A binder for this site on a surface-adhesin E family protein from Parasutterella sp. must cover two kinds of surface at once: nonpolar side chains on strands and a helix, and nearby loops rich in arginine and lysine. Burying the first releases water, while burying the second costs hydration that new interactions must repay. The structures and binding effects described here are inferred by computation, not observed.

Target sequence: MNPAIRGFNARQNATPAGSNVPMPIFIPPIIAGHNTIQVTNDMYLIKTGMRKQGDKLQFWTLQNHSYTPDSKSAKVQFSVDCLARIYSPIALVTYPELDGKGKQIKSTTFDPKFRPIREKSAMDRLHELLCPKPKN

Starting nanobody (VHH): QVQLQESGGGLVQAGGSLRLSCAASGYGIVIEDEGWYRQAPGKEREFVAAIIFDDKLKYADSVKGRFTISRDNAKNTVYLQMNSLKPEDTAVYYCAAGGFFRTGFPYWGQGTQVTVSS

Predicted starting complex, target first:
């Protein structure tokens, strides 16, 4: 599906049994005009790389925001429970230019810590786009 | 755009208390980190307190034990409870918000004046 995963990790990151070396995270590419939806002026949903795991929906966003002094944008992966209306960031990948352009600078993963989705927030808008609406 | 509105500033006697509120509205990035800064006349803006995405709290040494930051995510509001106020706490207080990690805050309020007398 995403060629970055195949090229990024399969052979070079394989480790012997018992190693604590982390596996690399899967980072979907930006395919301009094809796999993003603008959600706010500063944030896009990346339509590829979505996964459902139990009650959680995992998805990536592109955020045009300097998460570190040497970056101008980042991809941020979130996990959302649609019914409970809670979310957690689970990964951050920084890029030197807007729109996820340039060579990736750094990636970080987080243990999930779920918090409520704030009304009228960017995450609320993502929830509205991604989560099924209740039927009448 | 994210807009931040501070309230709760005013004039208070030394030893008194104030609670500042910062209400956020609008859309931007997913906001995880929120904080308070202050600026006294003729001085540079200085950090006061922050709450970051894993609910870890940070305080400037000058306010530890006297100030408490908290957040109500359902109301999209951050509070700064200021107790045992001193004349040195006199400043314009600014709310700030951004993404996670302490990389800087792209969103700022206009500020609310806090004046601590005698």
């Amino acid at each position: 599906m995403n060629p970055a995963i195949r090229g990024f990790n399969a052979r070079q990151n394989a480790t012997p049994a018992g190693s604590n070396v982390p596996m690399p995270i899967f980072i979907p590419p930006i395919i301009a005009g094809h796999n993003t939806i603008q959600v706010t002026n500063d944030m896009y949903l990346i339509k590829t790389g979505m996964r459902k795991q139990g009650d959680k929906l995992q998805f990536w966003t592109l955020q045009n925001h300097s998460y570190t002094p040497d970056s101008k944008s980042a991809k941020v992966q979130f996990s959302v429970d649609c019914l409970a209306r809670i979310y957690s960031p689970i990964a951050l990948v920084t890029y030197p230019e807007l729109d996820g352009k340039g060579k990736q600078i750094k990636s970080t993963t987080f243990d999930p810590k779920f918090r409520p989705i704030r009304e009228k927030s960017a995450m609320d808008r993502l929830h509205e786009l991604l989560c099924p609406k209740p039927k009448n | 755009q994210v807009q931040l509105q501070e309230s709760g500033g005013g004039l208070v006697q030394a030893g008194g208390s104030l609670r500042l509120s910062c209400a956020a509205s609008g859309y931007g990035i997913v906001i995880e980190d929120e904080g308070w800064y202050r600026q006294a006349p003729g001085k540079e803006r200085e950090f006061v307190a922050a709450i970051i995405f894993d609910d870890k709290l940070k305080y400037a040494d000058s306010v530890k034990g006297r100030f408490t930051i908290s957040r109500d995510n359902a109301k999209n509001t951050v509070y700064l409870q200021m107790n045992s106020l001193k004349p040195e706490d006199t400043a314009v207080y600014y709310c700030a918000a951004g993404g996670f990690f302490r990389t800087g805050f792209p969103y700022w309020g206009q500020g609310t004046q806090v004046t601590v007398s005698s």

Both chains are numbered sequentially, without an antibody numbering scheme. Each design mutates the parent sequence, meaning the best one so far.

## Design 1: I31L

With I31L in place, the binder is predicted to underperform the parent sequence by a wide margin. Ile31, in CDR1, only grazes the target's Tyr87 and Arg118, yet the leucine variant has no reliable pose. Such light contacts do not explain the loss; isoleucine's β-branch may help shape the loop.

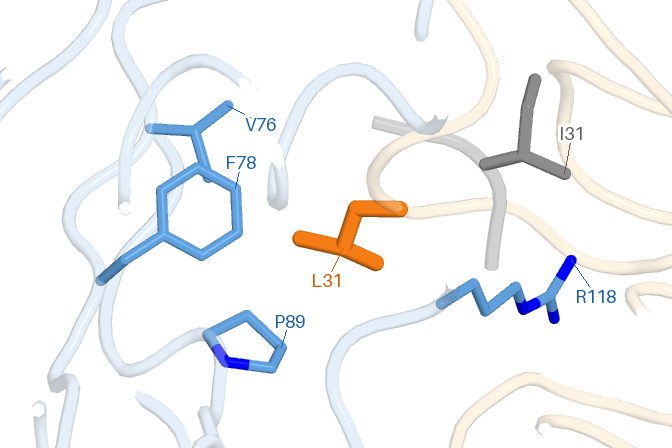
I31L, overlaid on the parent pose near the target's Phe78, Pro89 and Arg118, with the old side chain gray, the new one orange and target residues blue. Dashes in these pictures mark polar contacts in a single prediction; the discussion ignores those that don't recur across predictions.

## Design 2: F53N

Predicted binding after F53N is stronger. In CDR2, Phe53 lies against the target's Pro89 and Phe110 and makes a backbone hydrogen bond to its Arg115, whereas asparagine just brushes Arg115. The binder's Asp54 meanwhile trades a backbone hydrogen bond to target Lys113 for a salt bridge with Arg118. A smaller residue may let the loop settle better among these charges. F53N is carried forward.

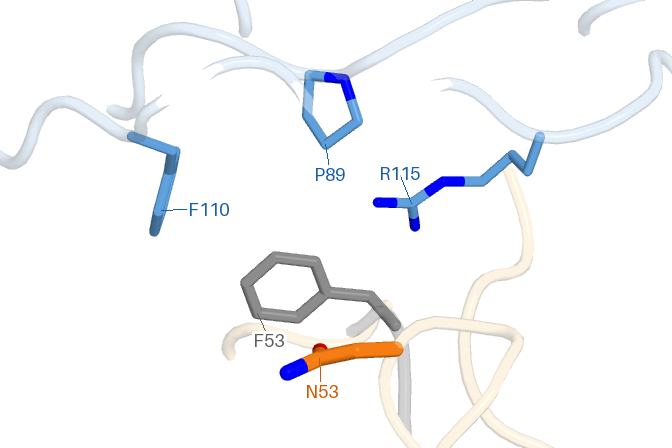
F53N beside the target's Pro89, Phe110 and Arg115.

## Design 3: G28P

When introduced into this binder, G28P severely impairs modelled binding. Gly28 in CDR1 hydrogen-bonds through its backbone to the target's Thr40, and with proline no dependable pose emerges. Proline has no amide hydrogen and restricts the backbone, so it may be unable to reproduce glycine's geometry.

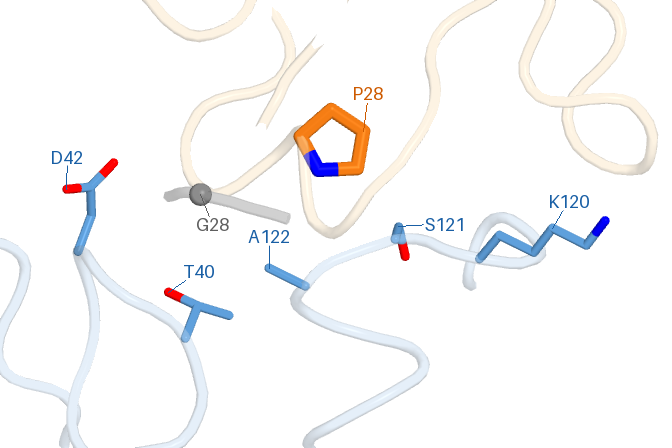
G28P, overlaid on the parent pose near the target's Thr40, Asp42 and Lys120.

## Design 4: I31N

With I31N in place, predicted binding falls steeply. Isoleucine's faint contacts with the target's Tyr87 and Arg118 again give way to an uncertain pose. Polar asparagine and nonpolar leucine both lack a β-branch, which suggests that shape matters at this position.

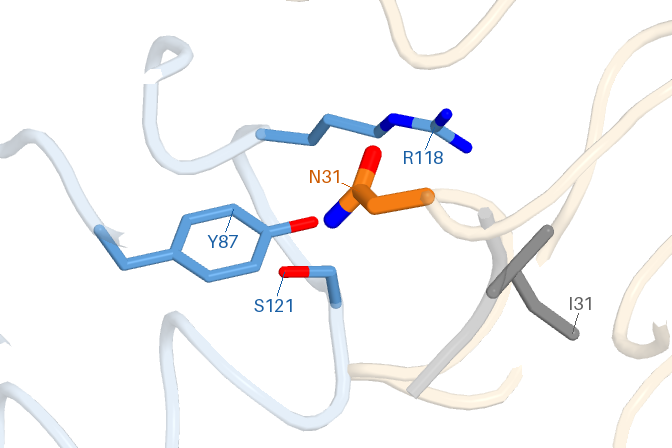
I31N, overlaid on the parent pose near the target's Tyr87, Arg118 and Ser121.

## Design 5: I29L/F101G

With I29L/F101G in place, the binder appears far weaker than the parent sequence in the prediction. Ile29 in CDR1 rests on the target's Gln63, His65 and Tyr67, and Phe101 in CDR3 on its Leu92. The variant cannot be placed with confidence. One mutation reshapes a side chain and the other removes one, and this design cannot separate their effects.

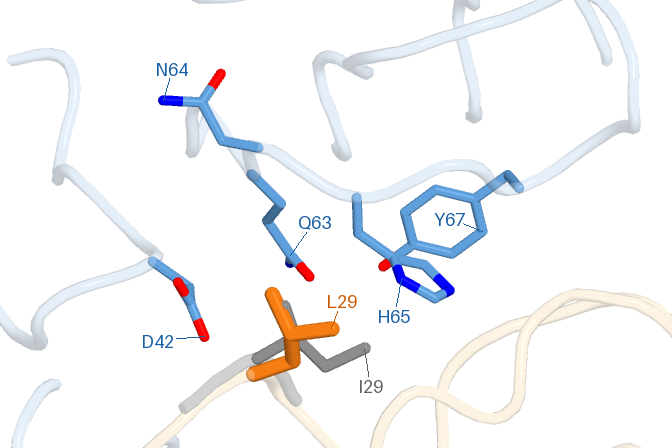
I29L near the target's Gln63, His65 and Tyr67.

## Design 6: F101P

Computed binding after F101P is much weaker. The phenyl ring that meets the target's Leu92 is gone, and no trustworthy pose remains. The cause could be lost packing or proline's constraint on the CDR3 backbone.

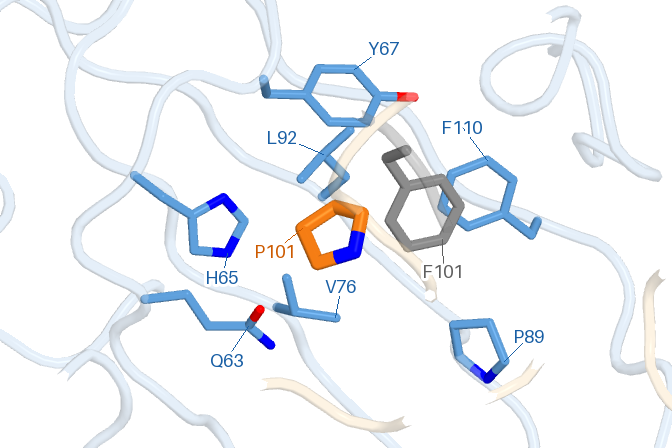
F101P near the target's Pro89, Leu92 and Phe110.

## Design 7: D33S/F101G

When introduced into this binder, D33S/F101G improves predicted binding. CDR1 position 33 has no lasting target contact as either residue. Gly101 only skims the target's Leu92 and Lys106, while the binder's Val30 gains packing against target Ala122.

The ring at 101 is thus dispensable here, which points toward backbone strain in design 6 and toward I29L in design 5, although D33S could be compensating. Both mutations are kept, and neither can take sole credit.

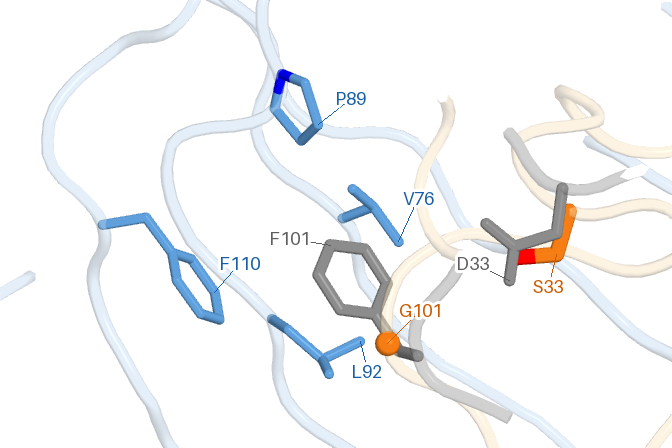
D33S/F101G, with the target's Val76, Pro89, Leu92 and Phe110.

## Design 8: D54Y

With D54Y in place, modelled binding rises. Asp54 in CDR2 contacts the target's Arg115 and forms a salt bridge with its Arg118; tyrosine gives up that bridge and lies against Arg115 and Pro116. Aromatic rings pair well with arginine and proline, and may offer more here than an exposed ion pair. The pose also shifts, bringing the binder's Phe100 onto target Leu92 and its Pro106 onto Tyr67, while Val30 leaves Ala122. D54Y joins the parent sequence.

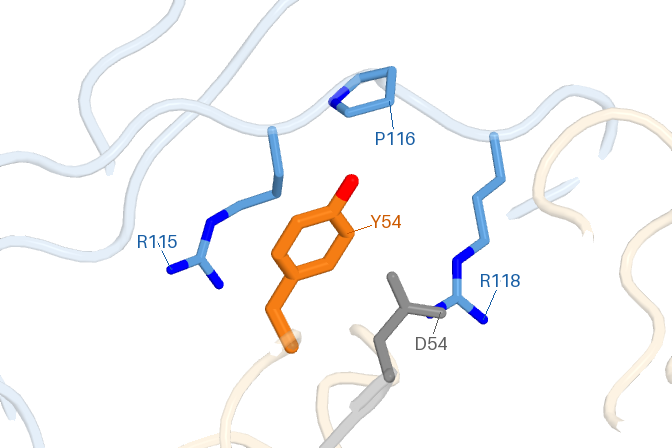
D54Y beside the target's Arg115, Pro116 and Arg118.

## Design 9: Y27G/V30A

With Y27G/V30A in place, the binder is expected to fall far short of the parent sequence. In CDR1, Tyr27 spans the target's Thr40, Lys120, Ser121 and Arg125, while glycine scarcely reaches Thr40 and Arg125. The binder's Val30 fits against target Met43, Phe78, Tyr87 and Met123. Alanine keeps Phe78 and Met123 and adds a backbone hydrogen bond to Gln63 in a shifted pose. Less buried surface is the likely cause, though each mutation's share is unknown.

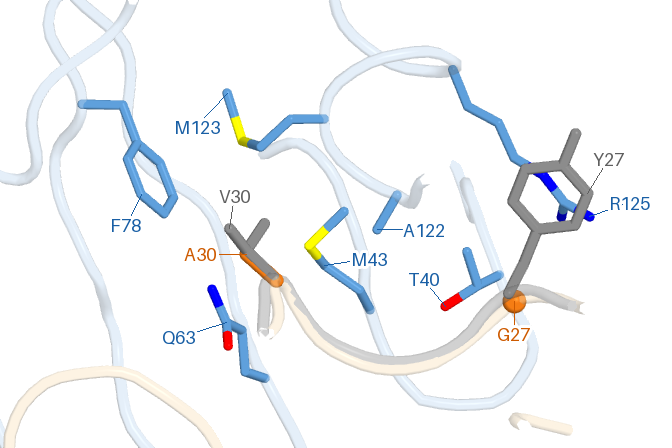
Y27G/V30A near the target's Thr40, Met43, Phe78, Met123 and Arg125.

## Design 10: D55L/K58L

Predicted binding after D55L/K58L is far weaker. In CDR2, Asp55 forms a salt bridge with the target's Lys113, and Lys58 has no regular partner on the target. Neither leucine finds one, and the pose moves. The broken ion pair is a plausible cause, but K58L may contribute.

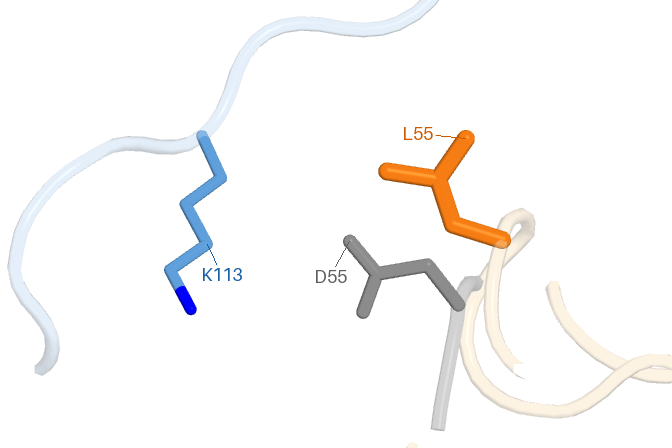
D55L beside the target's Lys113.

## Design 11: I52M/Y107S

When introduced into this binder, I52M/Y107S greatly impairs computed binding, leaving the pose unresolved. Ile52 in CDR2 makes no persistent target contact, while Tyr107 in CDR3 hydrogen-bonds to the target's Asp42. Serine also has a hydroxyl but probably lacks the reach, and methionine could separately disturb CDR2.

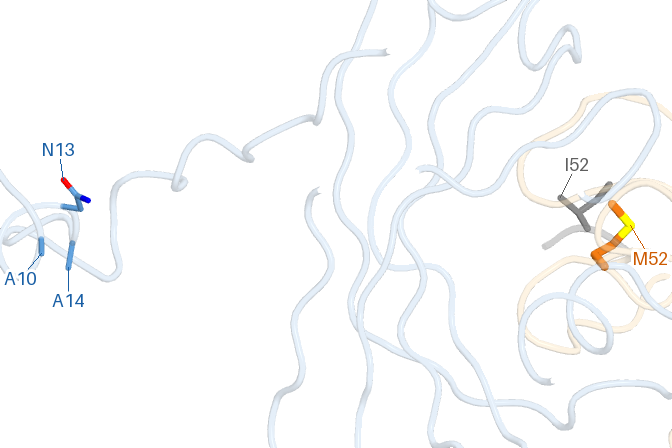
I52M, with the target's Ala10, Asn13 and Ala14.

## Design 12: Y27N/E34W

With Y27N/E34W in place, predicted binding drops sharply. CDR1 loses both Tyr27's broad contact, from the target's Thr40 to its Arg125, and Glu34's salt bridge with target Arg118. The binder adopts a different pose in which neither new residue steadily engages the target. Either loss might suffice.

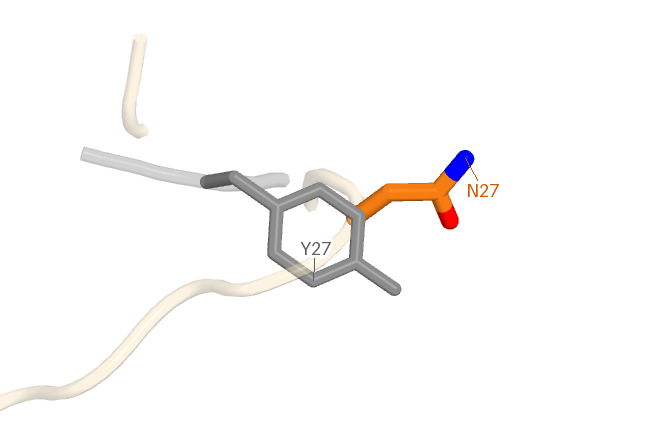
Y27N, with the old binder overlaid on the new pose and no target residue close enough to draw.

## Design 13: Y54W/T103Q

With Y54W/T103Q in place, the binder is predicted to outbind the parent sequence. Tryptophan keeps tyrosine's contacts with the target's Arg115 and Pro116 and extends to Arg118. That arginine also gains a backbone hydrogen bond from the binder's Ile31 and packing from framework Asn73. In CDR3, Thr103 grazes target Thr68, and glutamine grazes both Tyr67 and Thr68. The larger ring offers the readier explanation, but is not tested alone. Both mutations are retained.

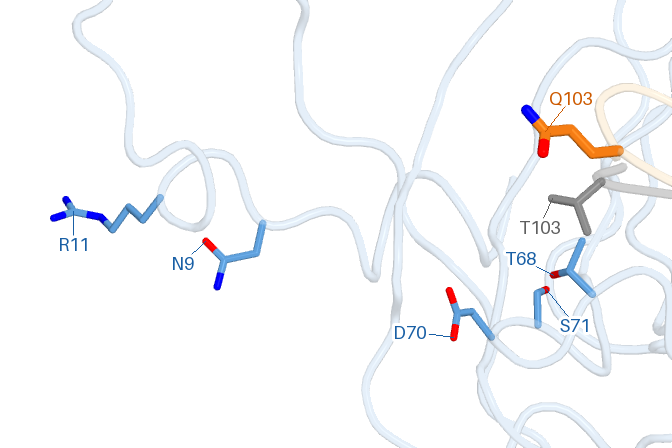
T103Q near the target's Thr68, Asp70 and Ser71.

## Design 14: G28S

Modelled binding after G28S is much weaker. In place of Gly28's backbone hydrogen bond to the target's Thr40, there is no credible pose. Serine keeps the amide hydrogen that proline lacks, so the common problem is probably too little room or a conformation that favors glycine.

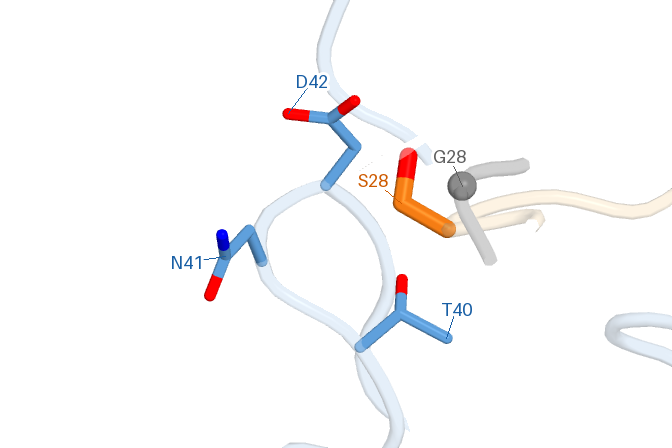
G28S, overlaid on the parent pose near the target's Thr40, Asn41 and Asp42.

## Design 15: D55Y

When introduced into this binder, D55Y heavily impairs predicted binding. Tyrosine finds the target's Phe110 but forfeits aspartate's salt bridge with Lys113. Together with design 10, this suggests that position 55 needs its charge, even though the same substitution helps at position 54.

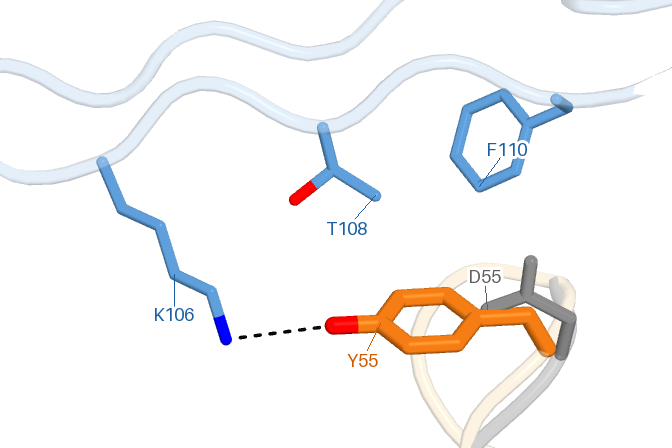
D55Y near the target's Lys106, Thr108 and Phe110, with the old binder overlaid on the new pose.

## Design 16: I31L/W54R

With I31L/W54R in place, computed binding falls a long way. Leu31 loses isoleucine's backbone hydrogen bond to the target's Arg118. Arg54, like tryptophan, contacts target Arg115 and Arg118, and it hydrogen-bonds to Tyr87 and the Pro116 backbone, but it sets a positive charge beside Arg118. Repulsion may add to the harm that I31L causes alone in design 1.

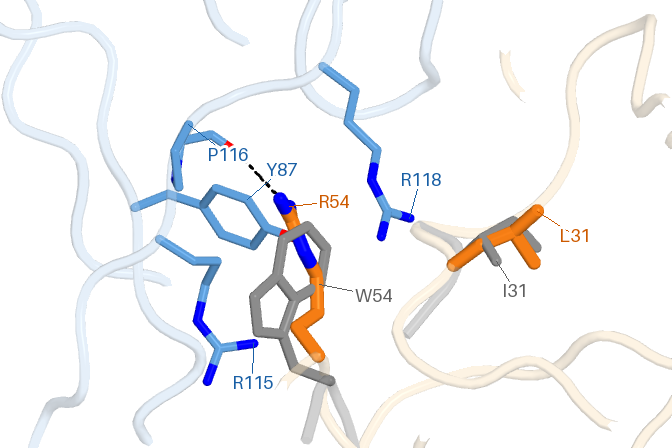
I31L/W54R near the target's Tyr87, Arg115, Pro116 and Arg118.

## What the target asks of a binder

Design 13 is the best overall. It carries D33S/F53N/D54W/F101G/T103Q and is predicted to bind far better than the starting nanobody, with a confidently modelled interface.

Final sequence: QVQLQESGGGLVQAGGSLRLSCAASGYGIVIESEGWYRQAPGKEREFVAAIINWDKLKYADSVKGRFTISRDNAKNTVYLQMNSLKPEDTAVYYCAAGGFGRQGFPYWGQGTQVTVSS

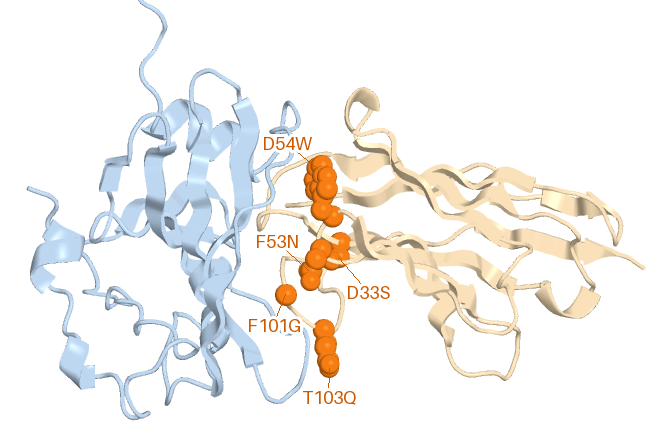
The final complex, with the target pale blue, the binder pale orange and side chains that differ from the start as orange spheres.

The predictions favor a closely fitted CDR1: Tyr27 spread over the target's Lys120, Ser121 and Arg125, Gly28 against its Thr40, and β-branched residues at 29 to 31, with Val30 on the nonpolar patch around target Phe78 and Met123. Gly28 and Ile31 are tested singly, while the evidence for the others comes from paired mutations.

Along the target's basic loop, they favor a small polar residue at binder position 53, an aromatic ring at 54 against Arg115, Pro116 and Arg118, and aspartate at 55 facing Lys113. The binder's Glu32 and Glu34 supply further salt bridges, to target Arg115 and Arg118 respectively. In CDR3, Phe100 covers the target's Pro89 and Phe110 and Tyr107 reaches its Asp42, though neither is varied alone, and position 101 can do without a side chain.

The changes to avoid, on these predictions, are adding a side chain at 28, replacing Ile31, putting proline at 101 and removing the charge at 55. Trimming the CDR1 side chains or placing another cation beside the target's Arg118 also looks unpromising.